Interviewer: What chemical problem does this site pose for a binder?

Designer: The target is a winged helix-turn-helix transcriptional regulator from Eubacteriales, a kind of protein that typically binds DNA. The site is mostly helical, with greasy side chains scattered among acids, a few lysines and polar amides. A binder has to cover the grease and also give the charged and polar groups suitable partners. Everything said here about binding comes from computed structure predictions; nothing has been measured.

Interviewer: The binder is a nanobody, and both chains are numbered straight through from their first residue. Here is the target: MTQKNDFYDENAELLKALSNPTRLKIICLLSENKCNVVSIETSLGIKQSNISRQLFVLKSAGIVKGEREGNEIFYEIINEKVIRLVNCLEN

Interviewer: And here is the starting nanobody: QVQLVESGGGLVRTGGSLRLSCAASGSISSMGAVKWYRQAPGLQREWIATIRNRFKPEYASSVEGRFTGSRENEETVYLYLNNLEPEDTAVYYCEVFSIETHEPYWGQGTQVTVSS

Predicted complex (target, then binder):
């Protein structure tokens, strides 16, 4: 019972983080390769401030992380379940 | 400019093996996820595998256990086709999504023909 409740609570939070068109677009893009904010802005045509806000939500949900590479921060998906979900939605 | 070339197709007997390659060239030196598709005459294009940089490859159930994808380097990915059957006869394509150009790219395809 307790393990089942943790399962549902955790996955509901995961799904909430993905249940936004902009965040889903970001996740699909990141599933192809890691990106910095500028590349995400260019790909999606969405302003950097909005992208940063959405990345914060995804980071807080444990879906992505940011890593410094030189003078830039690159984001990548770290949750294997999310990669599987993207594959299911695409194929 | 990203240019993709699939190669390694050919004629093999049932039970045979082939190694397909998907190579990118031009000013872009890095591939993200690479997806493999195939299309037999008169059928829709079928997804068969996705090779990712940091995650295990994913396969369609029709090829799982027989096909294995691997990344050679940032510009080349292989797809090993083992225990081939006549039903595997198709043109095989790779697709790479380019972050730099914001578009997917496809190669011209490589023909695989499996005879009895």
């Amino acid at each position: 019972m307790t393990q089942k409740n943790d399962f549902y609570d955790e996955n509901a939070e995961l799904l909430k983080a993905l249940s936004n068109p902009t965040r889903l677009k970001i996740i699909c893009l990141l599933s192809e390769n890691k990106c910095n904010v500028v590349s995400i802005e260019t790909s999606l045509g969405i302003k950097q401030s909005n992208i940063s806000r959405q990345l914060f939500v995804l980071k807080s949900a444990g879906i992505v992380k940011g890593e410094r590479e030189g003078n830039e921060i690159f984001y990548e998906i770290i949750n294997e379940k999310v990669i599987r979900l993207v594959n299911c939605l695409e194929n | 400019q990203v240019q993709l070339v699939e190669s390694g197709g050919g004629l093999v007997r049932t039970g045979g093996s082939l190694r397909l390659s998907c190579a990118a060239s031009g000013s872009i030196s890095s591939m993200g996820a690479v997806k493999w598709y195939r299309q037999a005459p008169g059928l829709q294009r079928e997804w068969i595998a996705t090779i990712r940089n940091r995650f295990k490859p994913e396969y369609a159930s029709s090829v799982e256990g027989r096909f294995t994808g691997s990344r050679e380097n940032e510009e080349t990915v292989y797809l090993y086709l083992n225990n081939l059957e006549p039903e595997d006869t198709a043109v095989y394509y790779c697709e790479v999504f380019s972050i730099e150009t914001h578009e997917p790219y496809w190669g011209q395809g490589t023909q695989v023909t499996v005879s009895s």

Designer: In the starting model, the binder's K35 and R54 form salt bridges with the target's E90 and E76. Binder F55 lies against target I77, E80 and I83, R52 against I83, W47 against N91, and I99 against L29. Binder E58 hydrogen-bonds to target N87.

Interviewer: The first step is I99Q, in CDR3. I99 rests on the target's L29. Is I99Q harmful or helpful?

Designer: Harmful, apparently, and by a large margin in the predictions, so the starting design stays the best design so far. The model doesn't place Q99 with confidence, so there are no new contacts to read. A likely reason is that a polar amide is a poor match for a leucine.

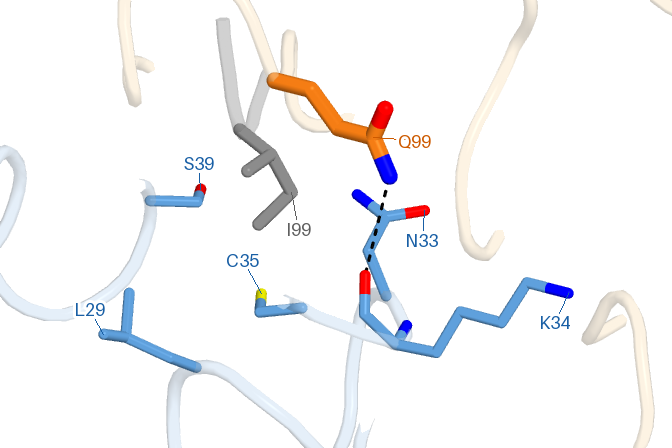
Close-up of I99Q, with the old side chain in gray, the new one in orange and target residues L29, N33, K34, C35 and S39 in blue. Here and below, any dashes link polar atoms that lie close in one sampled model; some don't hold up in repeat predictions, and the text doesn't count them.

Interviewer: The next step pairs G32S in CDR1 with R52S in CDR2. G32 only grazes the target's E32, while R52 lies against I83. True or false: the pair would boost the binder's affinity for the target.

Designer: False; predicted affinity goes down, and far down. The pair is dropped. Neither serine is placed reliably. Serine is too short to replace arginine's reach, which may matter, but the two replacements can't be separated here.

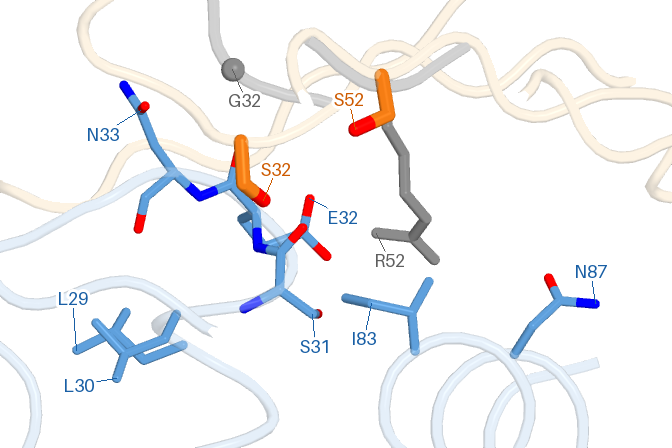
Close-up of R52S and G32S, the variant laid onto the earlier design's pose, with target residues L29, L30, S31, E32, N33, I83 and N87.

Interviewer: Now T50Q in CDR2 comes together with H102F in CDR3. T50 has slight contact with the target's N87 and N91, and H102 has no steady contact. Does this pair do anything to binding at all?

Designer: Yes, it is predicted to strengthen it, so both replacements carry forward. Q50 hydrogen-bonds to target E90 and N91, and F102 settles against K25, C28, L29 and L44. Around them, binder K35 gains a hydrogen bond to N91, R52 moves from I83 to S31 and E32, and I99 loses L29. The new aromatic contact and the new hydrogen bonds both look useful, but the credit is shared.

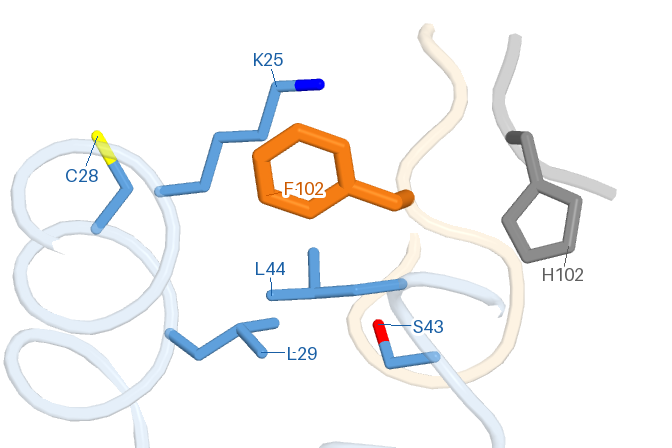
Close-up of H102F, the old binder laid onto the new pose, with target residues K25, C28, L29, S43 and L44.

Interviewer: This step combines R54H in CDR2 with F97V in CDR3. R54 has its salt bridge with the target's E76 and also touches S31, E32 and N33; F97 just brushes L29. Is binding better after the pair, or not?

Designer: Not. It's predicted to be much worse, and the best design so far is unchanged. Neither new side chain has a dependable position. Histidine is shorter than arginine and often uncharged, so a weakened link to E76 is plausible, though F97V may share the blame.

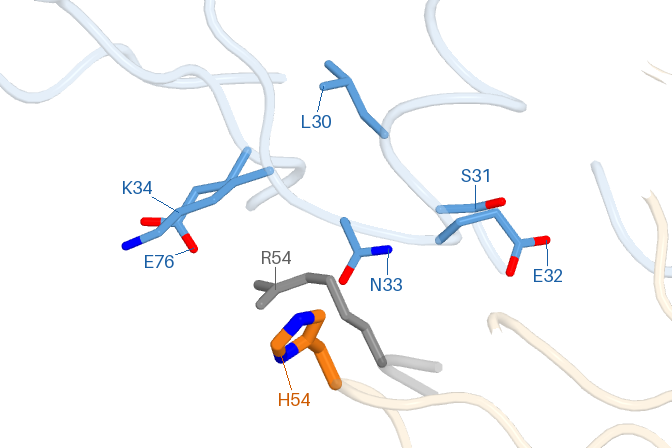
Close-up of R54H, with target residues L30, S31, E32, N33, K34 and E76.

Interviewer: Next is F55Y, in CDR2. F55 sits against the target's S31, I77, E80 and I83. Does F55Y improve binding, or is it a liability?

Designer: It's a liability in the predictions, plainly though not drastically, and F55 stays. The model gives no trustworthy contacts for Y55. Tyrosine is phenylalanine plus a hydroxyl, so that added polar group may sit badly near the two isoleucines.

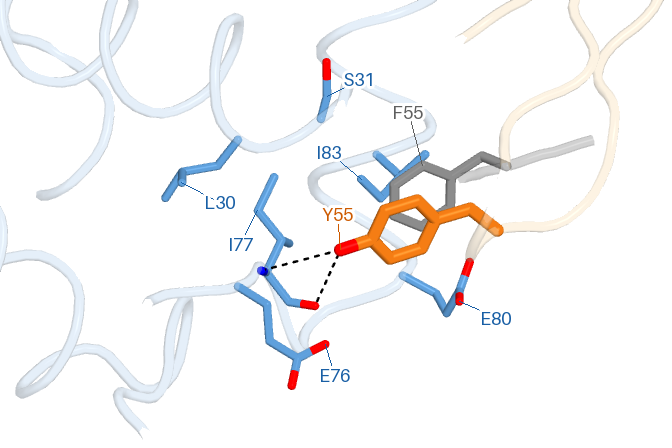
Close-up of F55Y, with target residues L30, S31, E76, I77, E80 and I83.

Interviewer: Two CDR2 neighbors of the same patch change now: R52T and F55W. R52 forms salt bridges with the target's E32 and E90 and hydrogen bonds with S31 and N87, while F55 keeps the contacts you just heard. Is the pair harmful or helpful?

Designer: Harmful, apparently; the predicted loss is large and both are dropped. Neither residue is modelled with confidence. Threonine has no charge to offer the two glutamates, which probably hurts, but how much the bulkier tryptophan adds is unknown.

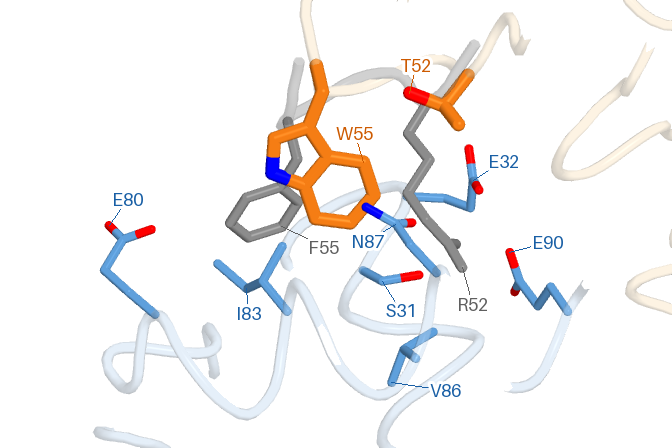
Close-up of F55W and R52T, with target residues S31, E32, E80, I83, V86, N87 and E90.

Interviewer: The next step is E58N, in CDR2. E58 touches the target's N87 and hydrogen-bonds to it. True or false: E58N would boost the binder's affinity for the target.

Designer: True, predicted affinity goes up, and N58 joins the best design so far. N58 still touches N87, but its hydrogen bond now goes to N91. Nearby, binder R54 loses its contact with S31 and comes close to K34, a like charge. The shorter, neutral amide may simply suit this asparagine-rich edge better than an acid.

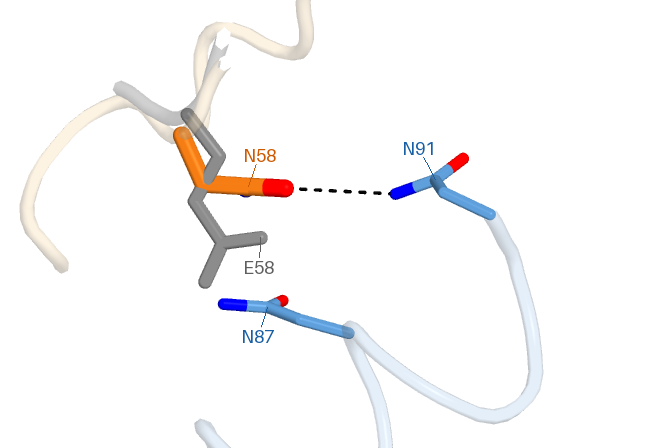
Close-up of E58N, with target residues N87 and N91.

Interviewer: The same position changes again, with N58Q. N58 touches the target's N87 and hydrogen-bonds to N91. Does N58Q do anything to binding at all?

Designer: Yes, it is predicted to weaken it, and severely, so N58 stays. Q58 still touches N87 but loses the bond to N91, while binder I99 picks up contact with N33. The amide is the same, so the extra length is the likely problem.

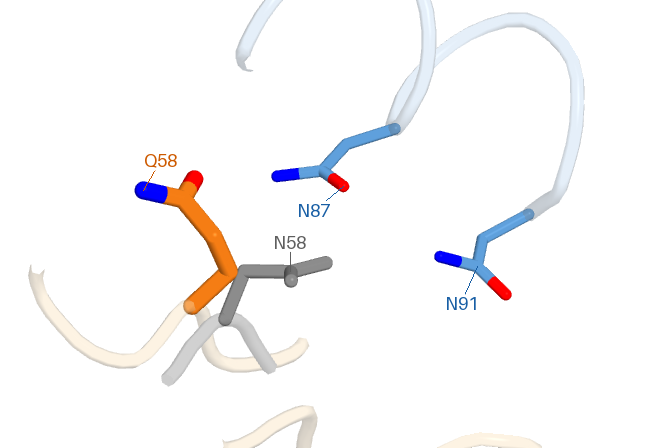
Close-up of N58Q, with target residues N87 and N91.

Interviewer: Now P104N, toward the end of CDR3. P104 has no steady contact with the target. Is binding better after P104N, or not?

Designer: Better, yes, according to the predictions, and N104 is carried forward. Yet N104 makes no steady target contact either, so the contacts don't explain the gain. Any effect would have to be indirect, and the model doesn't show what it is.

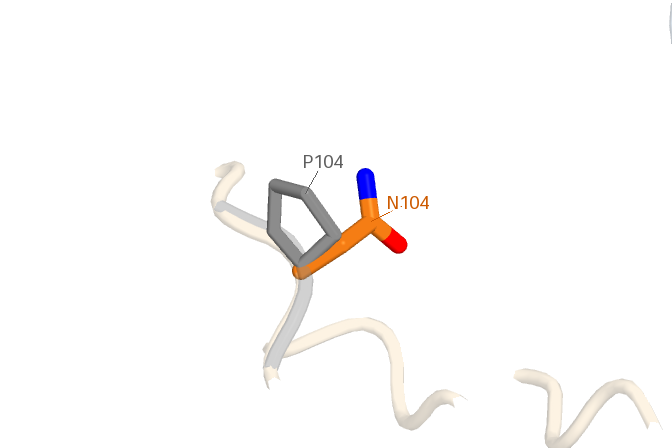
Close-up of P104N, where no target residue is close enough to be drawn.

Interviewer: The next step is N53E, in CDR2. N53 lies against the target's E32, and both its side chain and its backbone hydrogen-bond there, the side chain to E32's backbone. Does N53E improve binding, or is it a liability?

Designer: It's a liability, with a large predicted loss, and N53 stays. E53 can't be placed reliably. The likeliest reason is repulsion, since this puts one acid next to another.

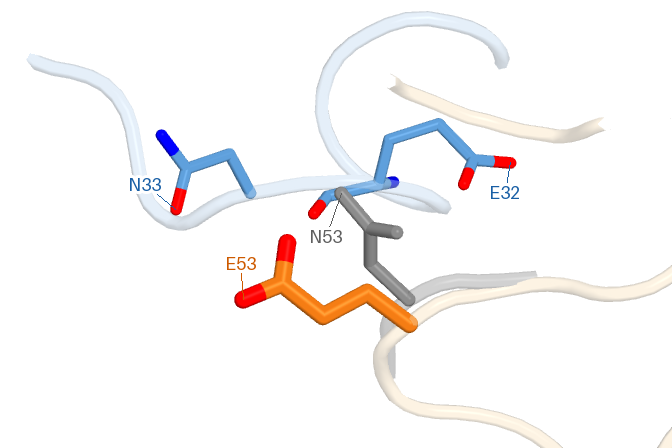
Close-up of N53E, the variant laid onto the earlier design's pose, with target residues E32 and N33.

Interviewer: Back to position 50 with Q50K. Q50 hydrogen-bonds to the target's E90 and N91. Is Q50K harmful or helpful?

Designer: Harmful, apparently, and the predictions put it far behind, so Q50 is kept. There is no dependable position for K50. Charge alone would favor a lysine beside E90, so the result isn't readily explained; perhaps the amide suits E90 and N91 together better.

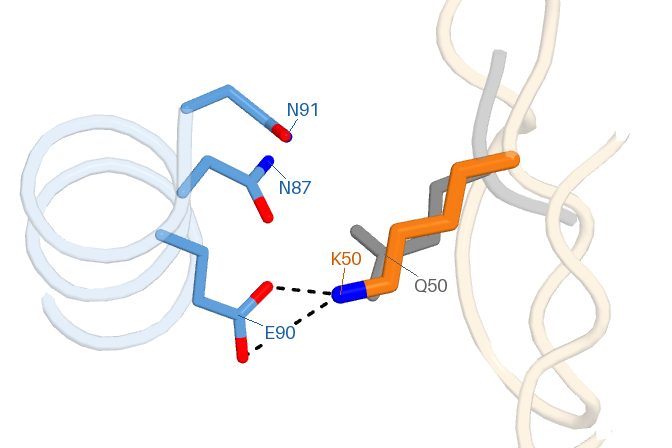
Close-up of Q50K, with target residues N87, E90 and N91.

Interviewer: Position 55 again, this time F55M. F55 still covers the target's S31, I77, E80 and I83. True or false: F55M would boost the binder's affinity for the target.

Designer: False; predicted affinity goes down sharply, and F55 stays. M55 isn't confidently placed. Methionine is greasy but flexible and not aromatic, so grease alone may not be enough here.

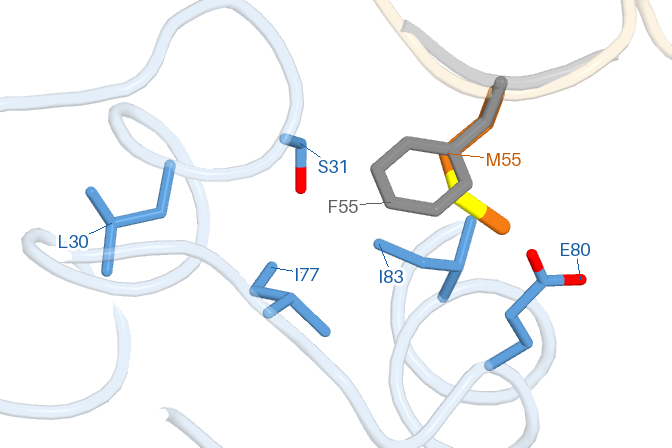
Close-up of F55M, the variant laid onto the earlier design's pose, with target residues L30, S31, I77, E80 and I83.

Interviewer: This step joins G32Q in CDR1 to F102E in CDR3. G32 only skims the target's E32, and F102 covers K25, C28, L29 and L44. Does the pair do anything to binding at all?

Designer: Yes, it is predicted to weaken it badly, and neither replacement is kept. E102 gains a salt bridge with K25 but gives up the other contacts, and Q32 still only skims E32. Binder F97 also loses L29 and E32, while I99 trades E32 for K25 and L44. One salt bridge probably doesn't repay the lost greasy contact, though G32Q may contribute.

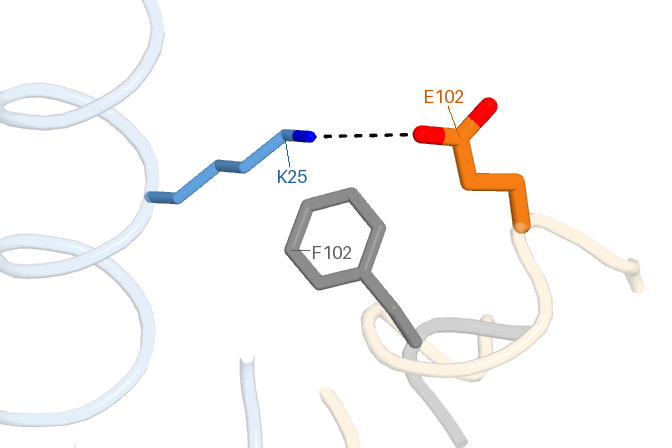
Close-up of F102E, the old binder laid onto the new pose, with target residue K25.

Interviewer: Now G32R in CDR1 comes with F55M in CDR2. G32 has its faint contact with the target's E32, and F55 covers S31, I77, E80 and I83. Is binding better after the pair, or not?

Designer: Not. It's predicted to be far worse, and the best design so far stands. Neither side chain is resolved with confidence. F55M alone already fares badly, so what's clear is that an arginine at 32, even facing an acid, doesn't rescue it.

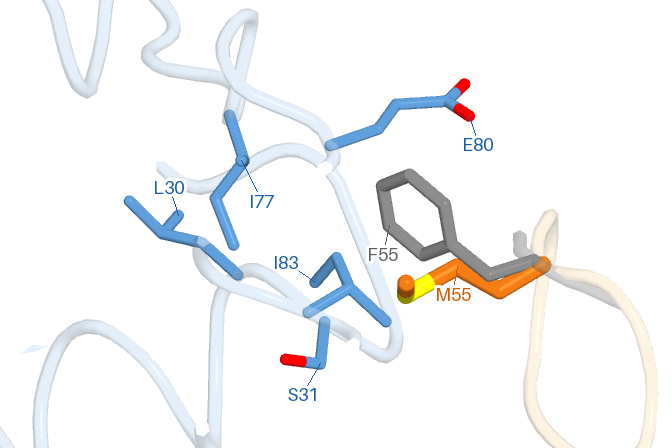
Close-up of F55M, the variant laid onto the earlier design's pose, with target residues L30, S31, I77, E80 and I83.

Interviewer: Next is R52Y, on its own in CDR2. R52 forms salt bridges with the target's E32 and E90, hydrogen-bonds to N87 and lies along S31 and E32. Does R52Y improve binding, or is it a liability?

Designer: It's a liability, by a wide predicted margin, and R52 stays. Y52 has no reliable placement. Tyrosine is large and can hydrogen-bond, but it lacks the positive charge to pair with two glutamates, which is the probable reason.

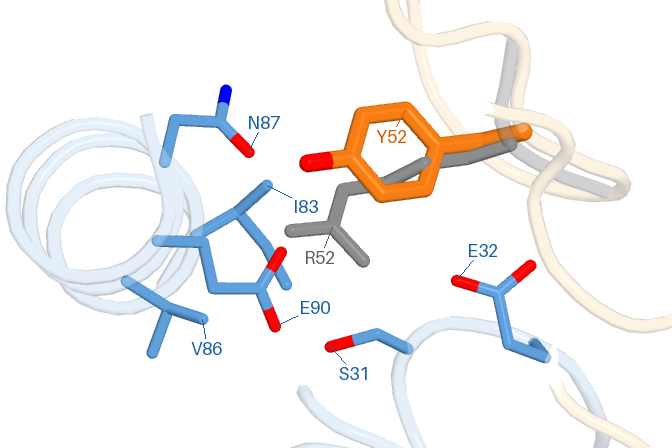
Close-up of R52Y, the variant laid onto the earlier design's pose, with target residues S31, E32, I83, V86, N87 and E90.

Interviewer: Two CDR3 replacements arrive together: F97W and T101S. F97 touches the target's L29 and E32, and T101 makes slight contact with S43. Is the pair harmful or helpful?

Designer: Harmful, apparently, with a large predicted loss, so both are dropped. W97 keeps L29 but loses E32, and S101 has no steady contact. Binder I99 gains L29, F102 loses C28, and R52 swaps its packing against S31 for a hydrogen bond. Tryptophan's extra bulk may disturb the fit, but T101S can't be ruled out.

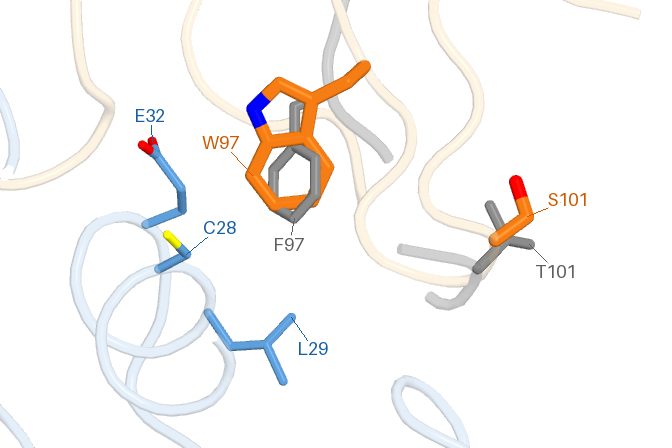
Close-up of F97W and T101S, with target residues C28, L29 and E32.

Interviewer: Which design stands as the overall best?

Designer: The one carrying T50Q, H102F, E58N and P104N, predicted to be far better than the start: QVQLVESGGGLVRTGGSLRLSCAASGSISSMGAVKWYRQAPGLQREWIAQIRNRFKPNYASSVEGRFTGSRENEETVYLYLNNLEPEDTAVYYCEVFSIETFENYWGQGTQVTVSS

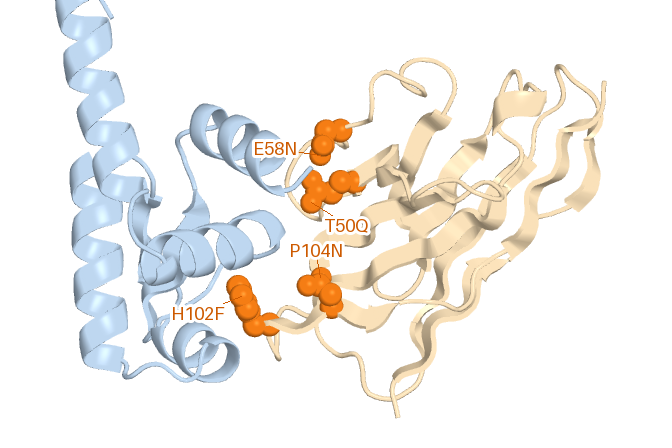
The whole final complex, with the target in pale blue, the binder in pale orange and the side chains that differ from the start as orange spheres.

Interviewer: So what does this target want from a binder?

Designer: The predictions favor a positive charge in the middle of CDR2. R52 faces target E32 and E90, and losing it alone costs a lot. R54 pairs with E76 and probably matters too, though it was only changed alongside F97. Position 55 wants phenylalanine itself against I77 and I83: tyrosine and methionine each do worse alone, and tryptophan fails in company with R52T.

Interviewer: And the polar positions?

Designer: They favor amides of the right length. Asparagine suits 58, where glutamine is too long and glutamate less favorable. Glutamine suits 50, facing E90 and N91, where lysine fails. Asparagine suits 53, and an acid there, next to E32, is best avoided.

Interviewer: What about CDR3?

Designer: Keep it greasy where it meets the target. I99 shouldn't become polar, and an aromatic at 102 looks right for C28, L29 and L44, though its evidence comes from paired replacements. The same caution applies to keeping F97. N104 is worth keeping on its predicted benefit, but it teaches no contact rule.